Target, a YdhG-like domain-containing protein: MRNTQATEFKAVHEFLDYLPADELEIVVFLRQIILECMPDCKEKLAYNVPFYYRHSRICFIWPATIPWEKISKGVAIGFCKGDSLLDETFVSAKFTFNSVKEIDVAFVKQKIQEAILIDEKIVKARRRKIQ

Starting binder, a 76-residue minibinder: SEEEEEEELARALEEAREEAKKVKNKEEARRLMKRVLEIIRKYEEMEEETEEMERILNQLHILHERAYEIYQRFSQ

Modelled complex:
Amino acid sequence: MRNTQATEFKAVHEFLDYLPADELEIVVFLRQIILECMPDCKEKLAYNVPFYYRHSRICFIWPATIPWEKISKGVAIGFCKGDSLLDETFVSAKFTFNSVKEIDVAFVKQKIQEAILIDEKIVKARRRKIQ
Amino acid sequence: SEEEEEEELARALEEAREEAKKVKNKEEARRLMKRVLEIIRKYEEMEEETEEMERILNQLHILHERAYEIYQRFSQ
Repeated sequence: MRNTQATEFKAVHEFLDYLPADELEIVVFLRQIILECMPDCKEKLAYNVPFYYRHSRICFIWPATIPWEKISKGVAIGFCKGDSLLDETFVSAKFTFNSVKEIDVAFVKQKIQEAILIDEKIVKARRRKIQ
Repeated sequence: SEEEEEEELARALEEAREEAKKVKNKEEARRLMKRVLEIIRKYEEMEEETEEMERILNQLHILHERAYEIYQRFSQ
């Protein structure tokens, strides 16, 4: 089934080329939203899916075709910063879409902005501890 | 230097892979998971990463998931 990874992608384009068309459409749409909110973010693979970083992890896109996240269909966007200032949580919130029509763009942008603000607060808290 | 850090990270990945083959109990699996995450955190937020370091970090993330699977096997 999908309990092991068949291939280790070397770059985001290999990840995209691997996806079935219905998942790719959703991934590309979510990716566009993320990059519009964070044009200077770093996009890097982790667990074979793209993760998005400012000072630390902000969010990721996880299609059902890539195992380990245990979604049966569609594509999830996950947020690594929630209501907590702790940086240990892997996923603070996750939302799954089965089509582009299901994506509430304003809602997704709001969640990205919340994660950006939490990331900034964590950096400021770290600077005060060092000083 | 980036070249020295890339070599250090590649060695850390190889050492972690070899450790994973030798895990014999739940506590060793938990320690492996924690160590792999510590390596990931040290390197993933660097401003300058080579493409090879990005590939190695992806492989460390995949190894972290594999270590979790090993941990779960001992928990049953």

The site on the target includes strand residues Lys42 to Ala46 and Tyr53, with loop residues such as Glu8, Tyr47, Asn48, Arg57 and Trp68. It mixes positive charges, aromatic rings and accessible backbone. The binder meets it mainly with helix 3, the end of helix 2 and the loop between them.

Nobody has measured binding here; all structures and outcomes come from a structure prediction model. Each round applies one or two swaps to the incumbent, the best binder so far.

## Round 1

What do H61Y and E65Q, both in helix 3, do to the starting binder?

Prediction: The variant is much less likely to bind, by the model, and is dropped. Tyr61 rests on the target's Ala46 and Tyr47 as His61 does, but loses the hydrogen bond to target Arg57. Gln65 keeps the glutamate's packing against target Tyr47 and Trp68, and binder Arg30 gains a salt bridge to target Glu88. The lost bond may matter, but the swaps cannot be judged separately.

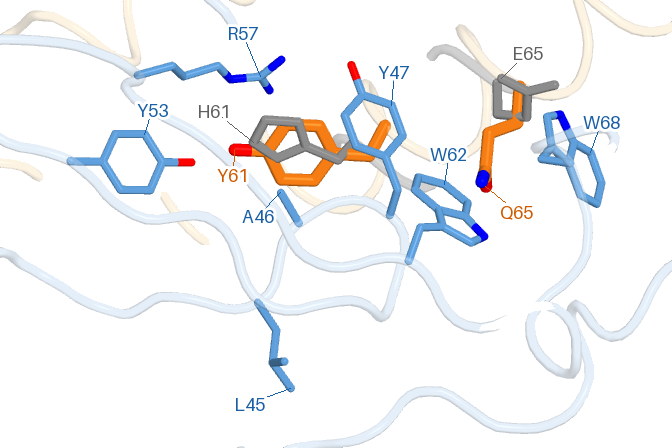
H61Y and E65Q near target Ala46, Tyr47, Arg57 and Trp68, with old side chains gray, new ones orange and target residues blue. Only one of the repeated predictions is pictured each time, with dashes for its possible hydrogen bonds; the text follows the consensus of the predictions, so the two can differ.

## Round 2

How does I40Y in helix 2 fare alongside H61Q?

Prediction: By the model, binding becomes far less likely, so neither swap stays. Binder Ile40 only grazes target Arg57, while His61 hydrogen-bonds to it. The variant has no reliable placement, leaving open whether the bulkier tyrosine or the missing histidine ring is responsible.

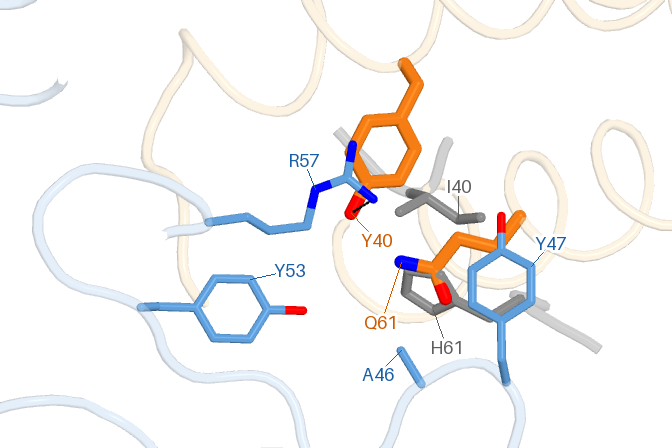
I40Y and H61Q beside target Ala46, Tyr47, Tyr53 and Arg57.

## Round 3

What follows from R17K in helix 1 together with H61L?

Prediction: This pair is far less likely to bind in the model and is discarded. Binder Arg17 forms a salt bridge with target Glu8, and lysine keeps that charge. Leucine, however, cannot make the side-chain hydrogen bond of His61. That makes it the likelier cause, though no dependable complex emerges to inspect.

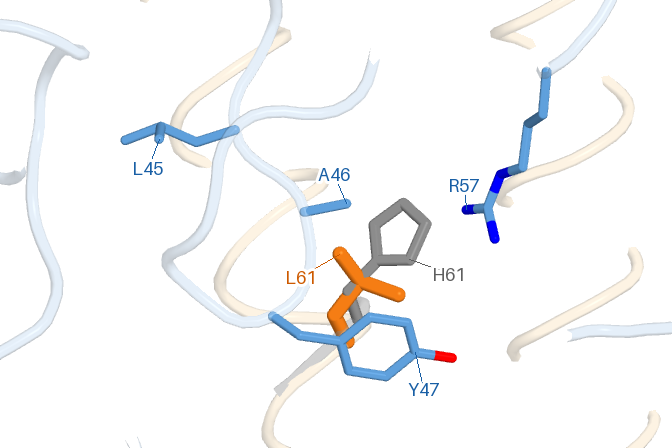
H61L, overlaid on the earlier pose, with target Leu45, Ala46, Tyr47 and Arg57.

## Round 4

What about E48S in the binder's loop, with I62G in helix 3?

Prediction: The modelled chance of binding falls sharply, and the incumbent stays. Binder Glu48 has no lasting contact, whereas Ile62 lies against target Glu8, Tyr47 and Asn48. Glycine removes that packing surface and tends to destabilize helices, which may explain why the variant cannot be placed confidently.

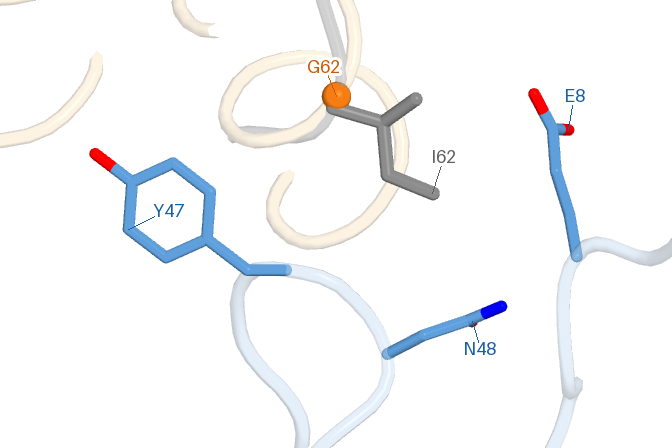
I62G, overlaid on the earlier pose, with target Glu8, Tyr47 and Asn48.

## Round 5

How does the binder respond to E54Y in helix 3?

Prediction: It is much less likely to bind, by the model, and the swap is set aside. Binder Glu54 lies against target Lys44, and the tyrosine variant finds no trustworthy pose. Losing a negative charge beside a lysine could contribute, but the contacts do not settle the cause.

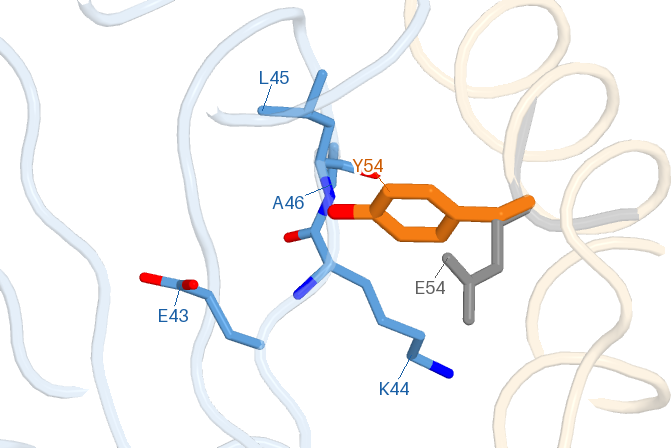
E54Y, overlaid on the earlier pose, with target Glu43, Lys44, Leu45 and Ala46.

## Round 6

And what if E54Y comes with E65Q?

Prediction: This design is more likely to bind, by the model, and becomes the incumbent with both swaps. Tyr54 takes over the packing on target Lys44. Gln65 stays against target Tyr47 and Trp68 and adds a hydrogen bond to target Gln5, plausibly because an amide can donate as well as accept. Gln65 is the only difference from round 5, so it matters when Tyr54 is present; whether the tyrosine itself helps is unknown.

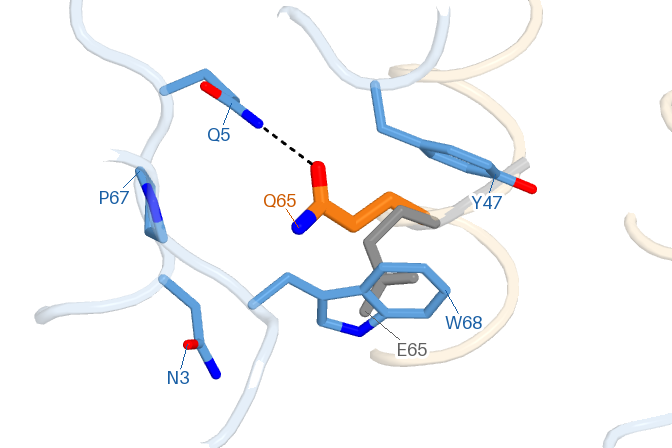
E65Q among target Asn3, Gln5, Tyr47, Pro67 and Trp68.

## Round 7

What comes of R17E in helix 1 plus E69D in helix 3?

Prediction: The model rates the pair less likely to bind, so it is not kept. Reversing the charge at binder position 17 removes the salt bridge to target Glu8. The shorter Asp69 also gives up the faint contact of Glu69 with target Trp68. Either change could be responsible.

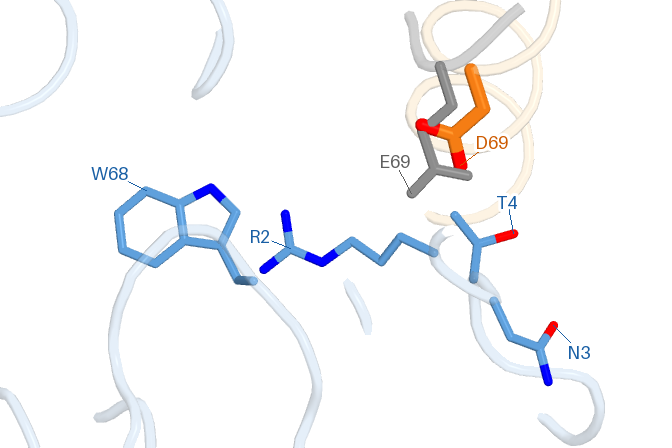
E69D near target Arg2, Asn3, Thr4 and Trp68.

## Round 8

What is the effect of L57E in helix 3?

Prediction: Binding is more likely, by the model, and Glu57 joins the incumbent. The leucine makes no consistent contact, while the glutamate forms a salt bridge with target Lys44. The gain probably comes from placing a negative charge within reach of that lysine.

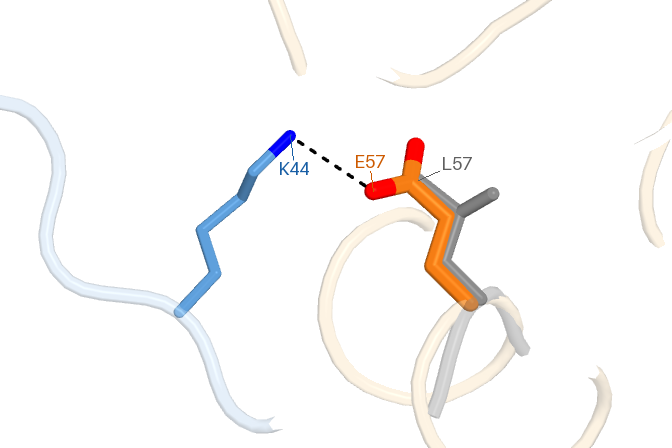
L57E with target Lys44.

## Round 9

Where does R66K, in helix 3, leave the design?

Prediction: It is about as likely to bind as before in the model, and the incumbent stands. Binder Arg66 has no regular partner, and lysine merely brushes target Thr4. Exchanging one positive side chain for another at the rim seems to matter little.

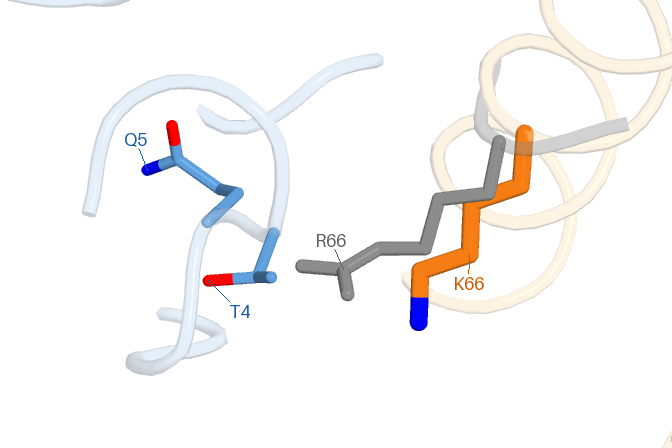
R66K near target Thr4 and Gln5.

## Round 10

How do E44I in helix 2 and R66E in helix 3 perform together?

Prediction: They leave the design far less likely to bind, by the model, and are rejected. Binder Glu44 makes a backbone hydrogen bond with target Lys44, hydrogen-bonds to target Tyr53 and forms a salt bridge with target Arg57. Isoleucine offers neither polar side-chain interaction, and no convincing pose remains. Since binder Arg66 has no steady contact, E44I is the stronger suspect, though it is not tested alone.

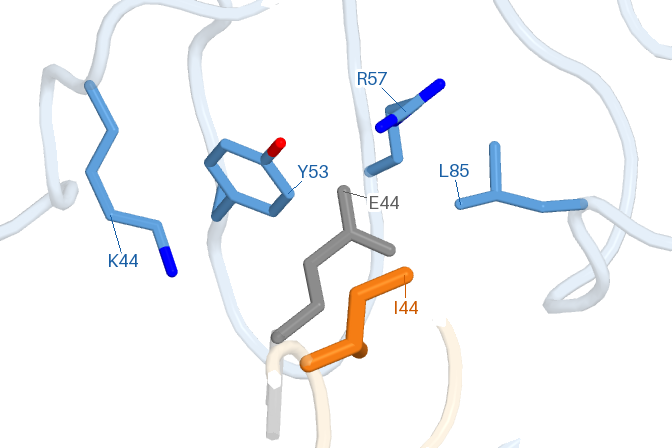
E44I, overlaid on the earlier pose, with target Lys44, Tyr53, Arg57 and Leu85.

## Round 11

What happens with L37K in helix 2 and N58Y in helix 3?

Prediction: Modelled binding becomes much less likely, and both swaps go. Binder Leu37 leans on target Leu86. Binder Asn58 packs against target Leu45 and hydrogen-bonds to the backbone of target Phe9, Tyr47 and Asn48. A large ring probably cannot fit where that small amide sits, but the variant's placement is uncertain and L37K may contribute.

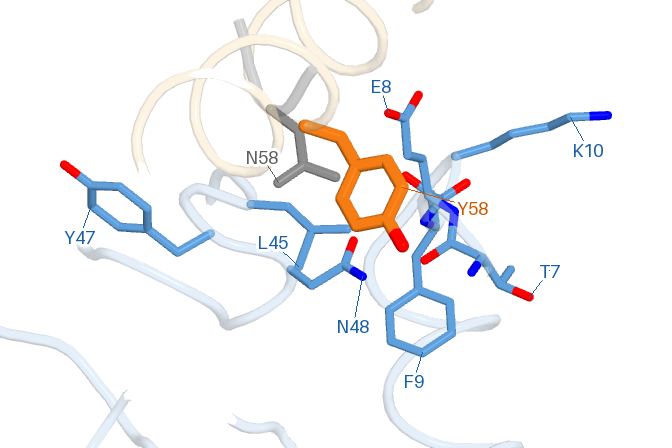
N58Y, overlaid on the earlier pose, with target Phe9, Leu45, Tyr47 and Asn48.

## Round 12

What does R17E do by itself?

Prediction: The model finds binding about equally likely, so Arg17 remains. The salt bridge to target Glu8 disappears, while binder Gln65 gains packing on target Gln5. The bridge thus looks dispensable. This points to E69D or the combination in round 7, although the incumbent has changed since then.

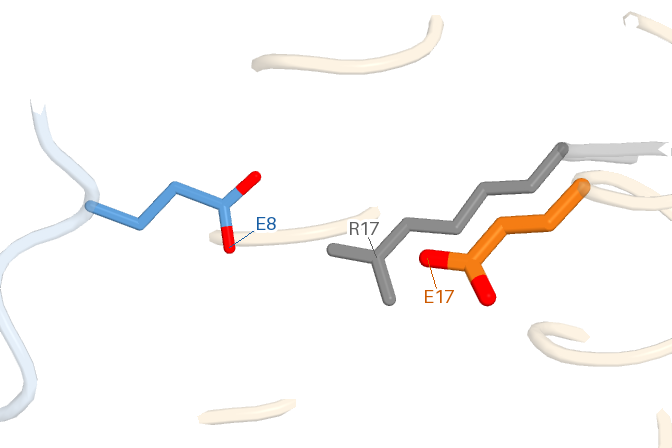
R17E with target Glu8.

## Round 13

How does L37M, in helix 2, compare with the incumbent?

Prediction: The two are similarly likely to bind, by the model, and the swap is not adopted. Methionine gives up the leucine's packing on target Leu86 and only skims target Tyr47. The contact with Leu86 apparently contributes little.

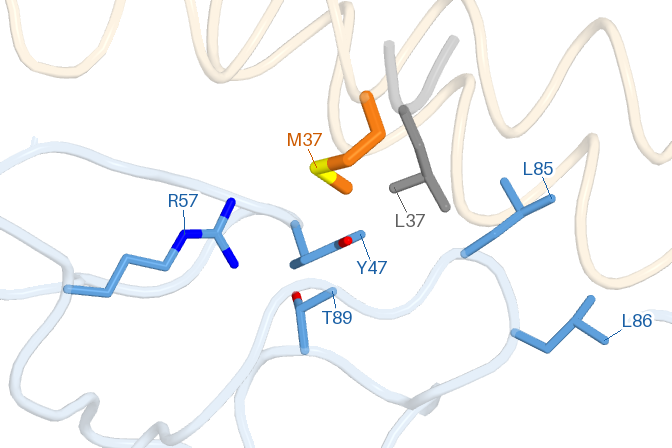
L37M near target Tyr47, Arg57, Leu85 and Leu86.

## Round 14

What does E48D do in the binder's loop?

Prediction: The computed likelihood of binding hardly moves, and Glu48 is retained. Both glutamate and aspartate make only glancing contact with target Lys42. The charge is preserved, and side-chain length seems unimportant here.

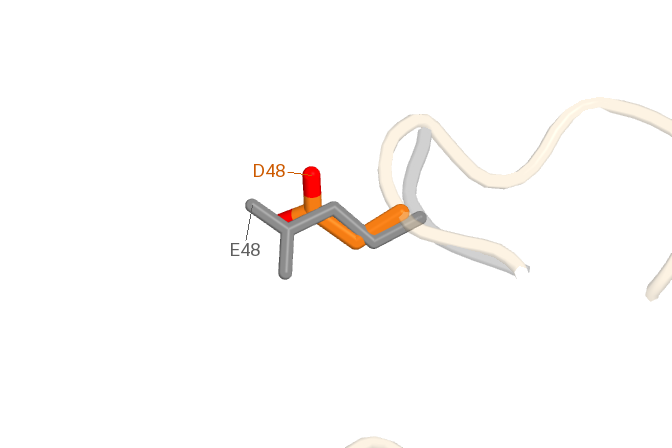
E48D, with no target residue near enough to draw.

## Round 15

What is the result of E57S in helix 3?

Prediction: The serine variant is less likely to bind, by the model, so Glu57 stays. Short and neutral, serine loses the salt bridge to target Lys44. Binder Glu44 and Met46 also lose backbone hydrogen bonds to target Lys44 and Lys42 respectively, and binder Glu45 loses its salt bridge to target Arg126.

New contacts, from binder Arg41 to target Leu86 and from binder Tyr54 to the backbone of target Leu45, seem not to compensate. Together with round 8, this suggests that the charge at position 57 matters.

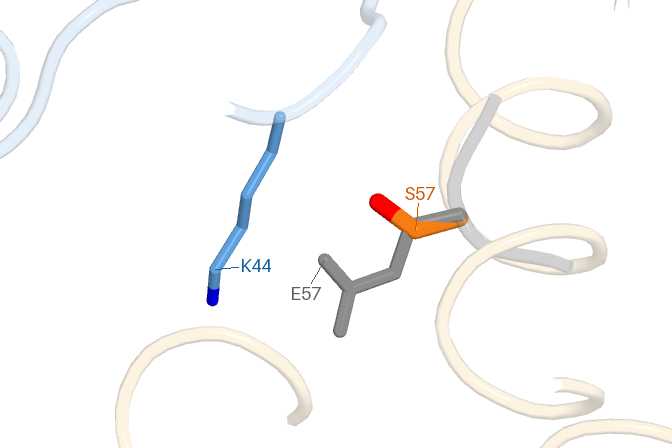
E57S with target Lys44.

## Round 16

How does H61D fare as a single swap in helix 3?

Prediction: It makes binding far less likely in the model and is not carried forward. The complex has no reliable arrangement. Aspartate might seem a natural partner for target Arg57, but it is shorter than histidine and lacks the ring that lies on target Ala46 and Tyr47. Shape probably counts here as well as polarity.

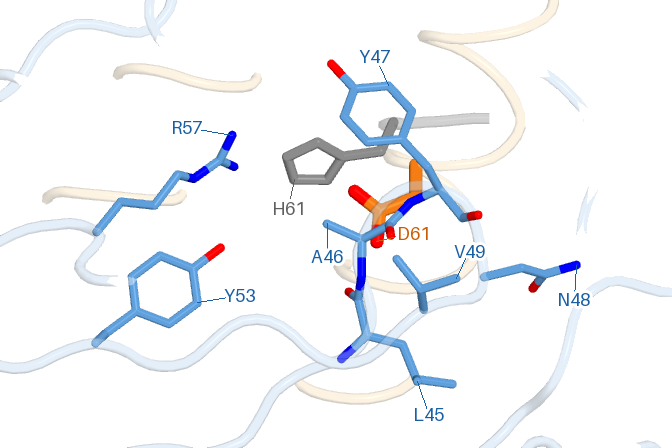
H61D, overlaid on the earlier pose, with target Ala46, Tyr47, Tyr53 and Arg57.

## Round 17

What does L37R bring to helix 2?

Prediction: By the model, the binder is neither more nor less likely to bind, and Leu37 stays. Arginine trades packing on target Leu86 for Leu85 and forms salt bridges with target Asp87 and Glu88. Binder Met33, Arg41 and Ile62 gain contacts with target Asp87, Asp83 and Trp68 respectively, while binder His64 loses its hydrogen bond to target Tyr47. Extra salt bridges at the edge need not improve a design, perhaps because water competes for exposed charges.

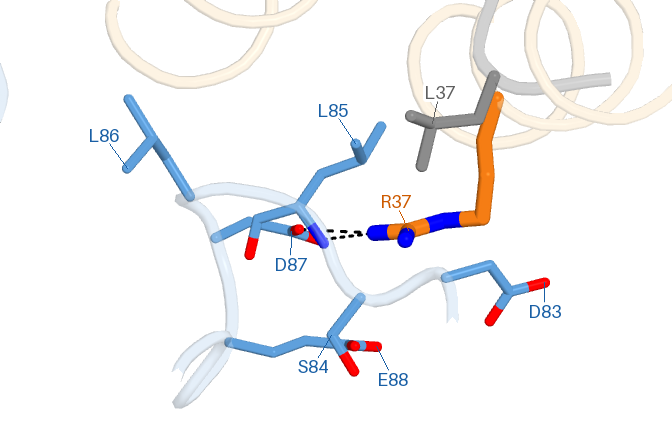
L37R beside target Asp83, Leu85, Leu86, Asp87 and Glu88.

## Round 18

What happens when E49D in the loop accompanies H61D?

Prediction: The design is much less likely to bind, by the model, and the incumbent holds. Binder Glu49 forms salt bridges with target Lys42 and Lys44; aspartate keeps the charge with less reach. No credible pose is found, but H61D alone has that effect, so little can be learned about E49D.

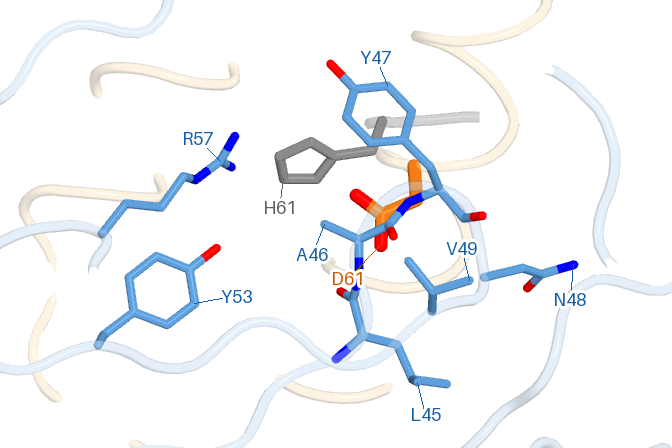
H61D, overlaid on the earlier pose, with target Ala46, Tyr47, Asn48 and Arg57.

## Round 19

How does L37K combine with H61Q?

Prediction: The modelled prospect of binding drops steeply, and neither swap is kept. Lys37 still touches target Leu86. Gln61 still packs on target Ala46 and Tyr47 but lacks the hydrogen bond to target Arg57, as Tyr61 does in round 1. Because position 37 tolerates methionine and arginine, losing His61 is the more probable cause.

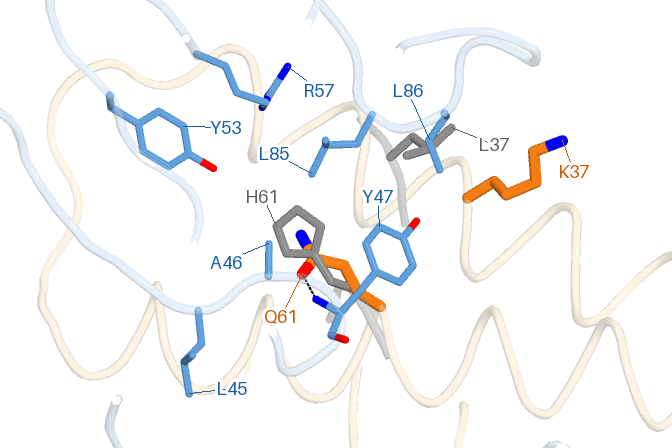
L37K and H61Q with target Ala46, Tyr47, Arg57, Leu85 and Leu86.

## The resulting design

The overall best is the round 8 design: SEEEEEEELARALEEAREEAKKVKNKEEARRLMKRVLEIIRKYEEMEEETEEMYRIENQLHILHQRAYEIYQRFSQ

It carries E54Y, L57E and E65Q, has a confidently modelled interface, and is far more likely to bind than the start, by the model.

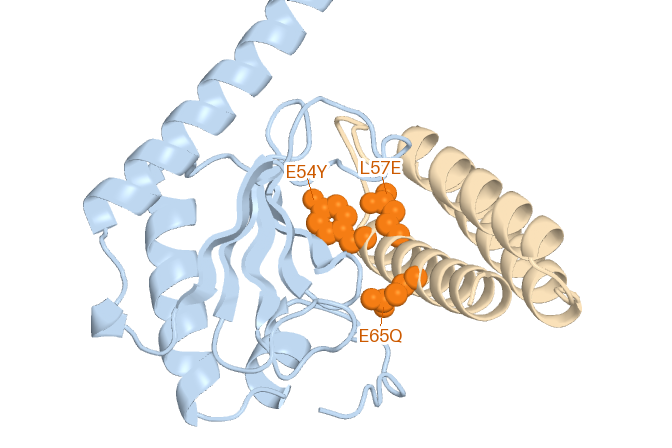
The whole complex, target pale blue and binder pale orange, with side chains that differ from the start as orange spheres.

## What this target wants

The predictions favor acidic side chains facing the target's positive patch: binder Glu57 at Lys44 has direct support, while Glu44 at Arg57 and Glu49 at Lys42 and Lys44 are supported mainly by their contacts. Binder residues 44, 46 and 47 also make backbone hydrogen bonds along that target strand.

In helix 3, they favor histidine at 61, which combines packing with a hydrogen bond to target Arg57; every variant replacing it does much worse. The small amide of Asn58 and the hydrophobic bulk of Ile62 look worth keeping, though both are changed only in paired swaps. Tyr54 is favored only alongside the neutral Gln65, which packs on target Tyr47 and Trp68.

Binder positions 17, 37, 48 and 66 tolerate the single swaps tried, without predicted gain. The predictions argue against replacing His61 or removing the charge at 57 and, less certainly, against a hydrophobic residue at 44, a large ring at 58 or glycine at 62.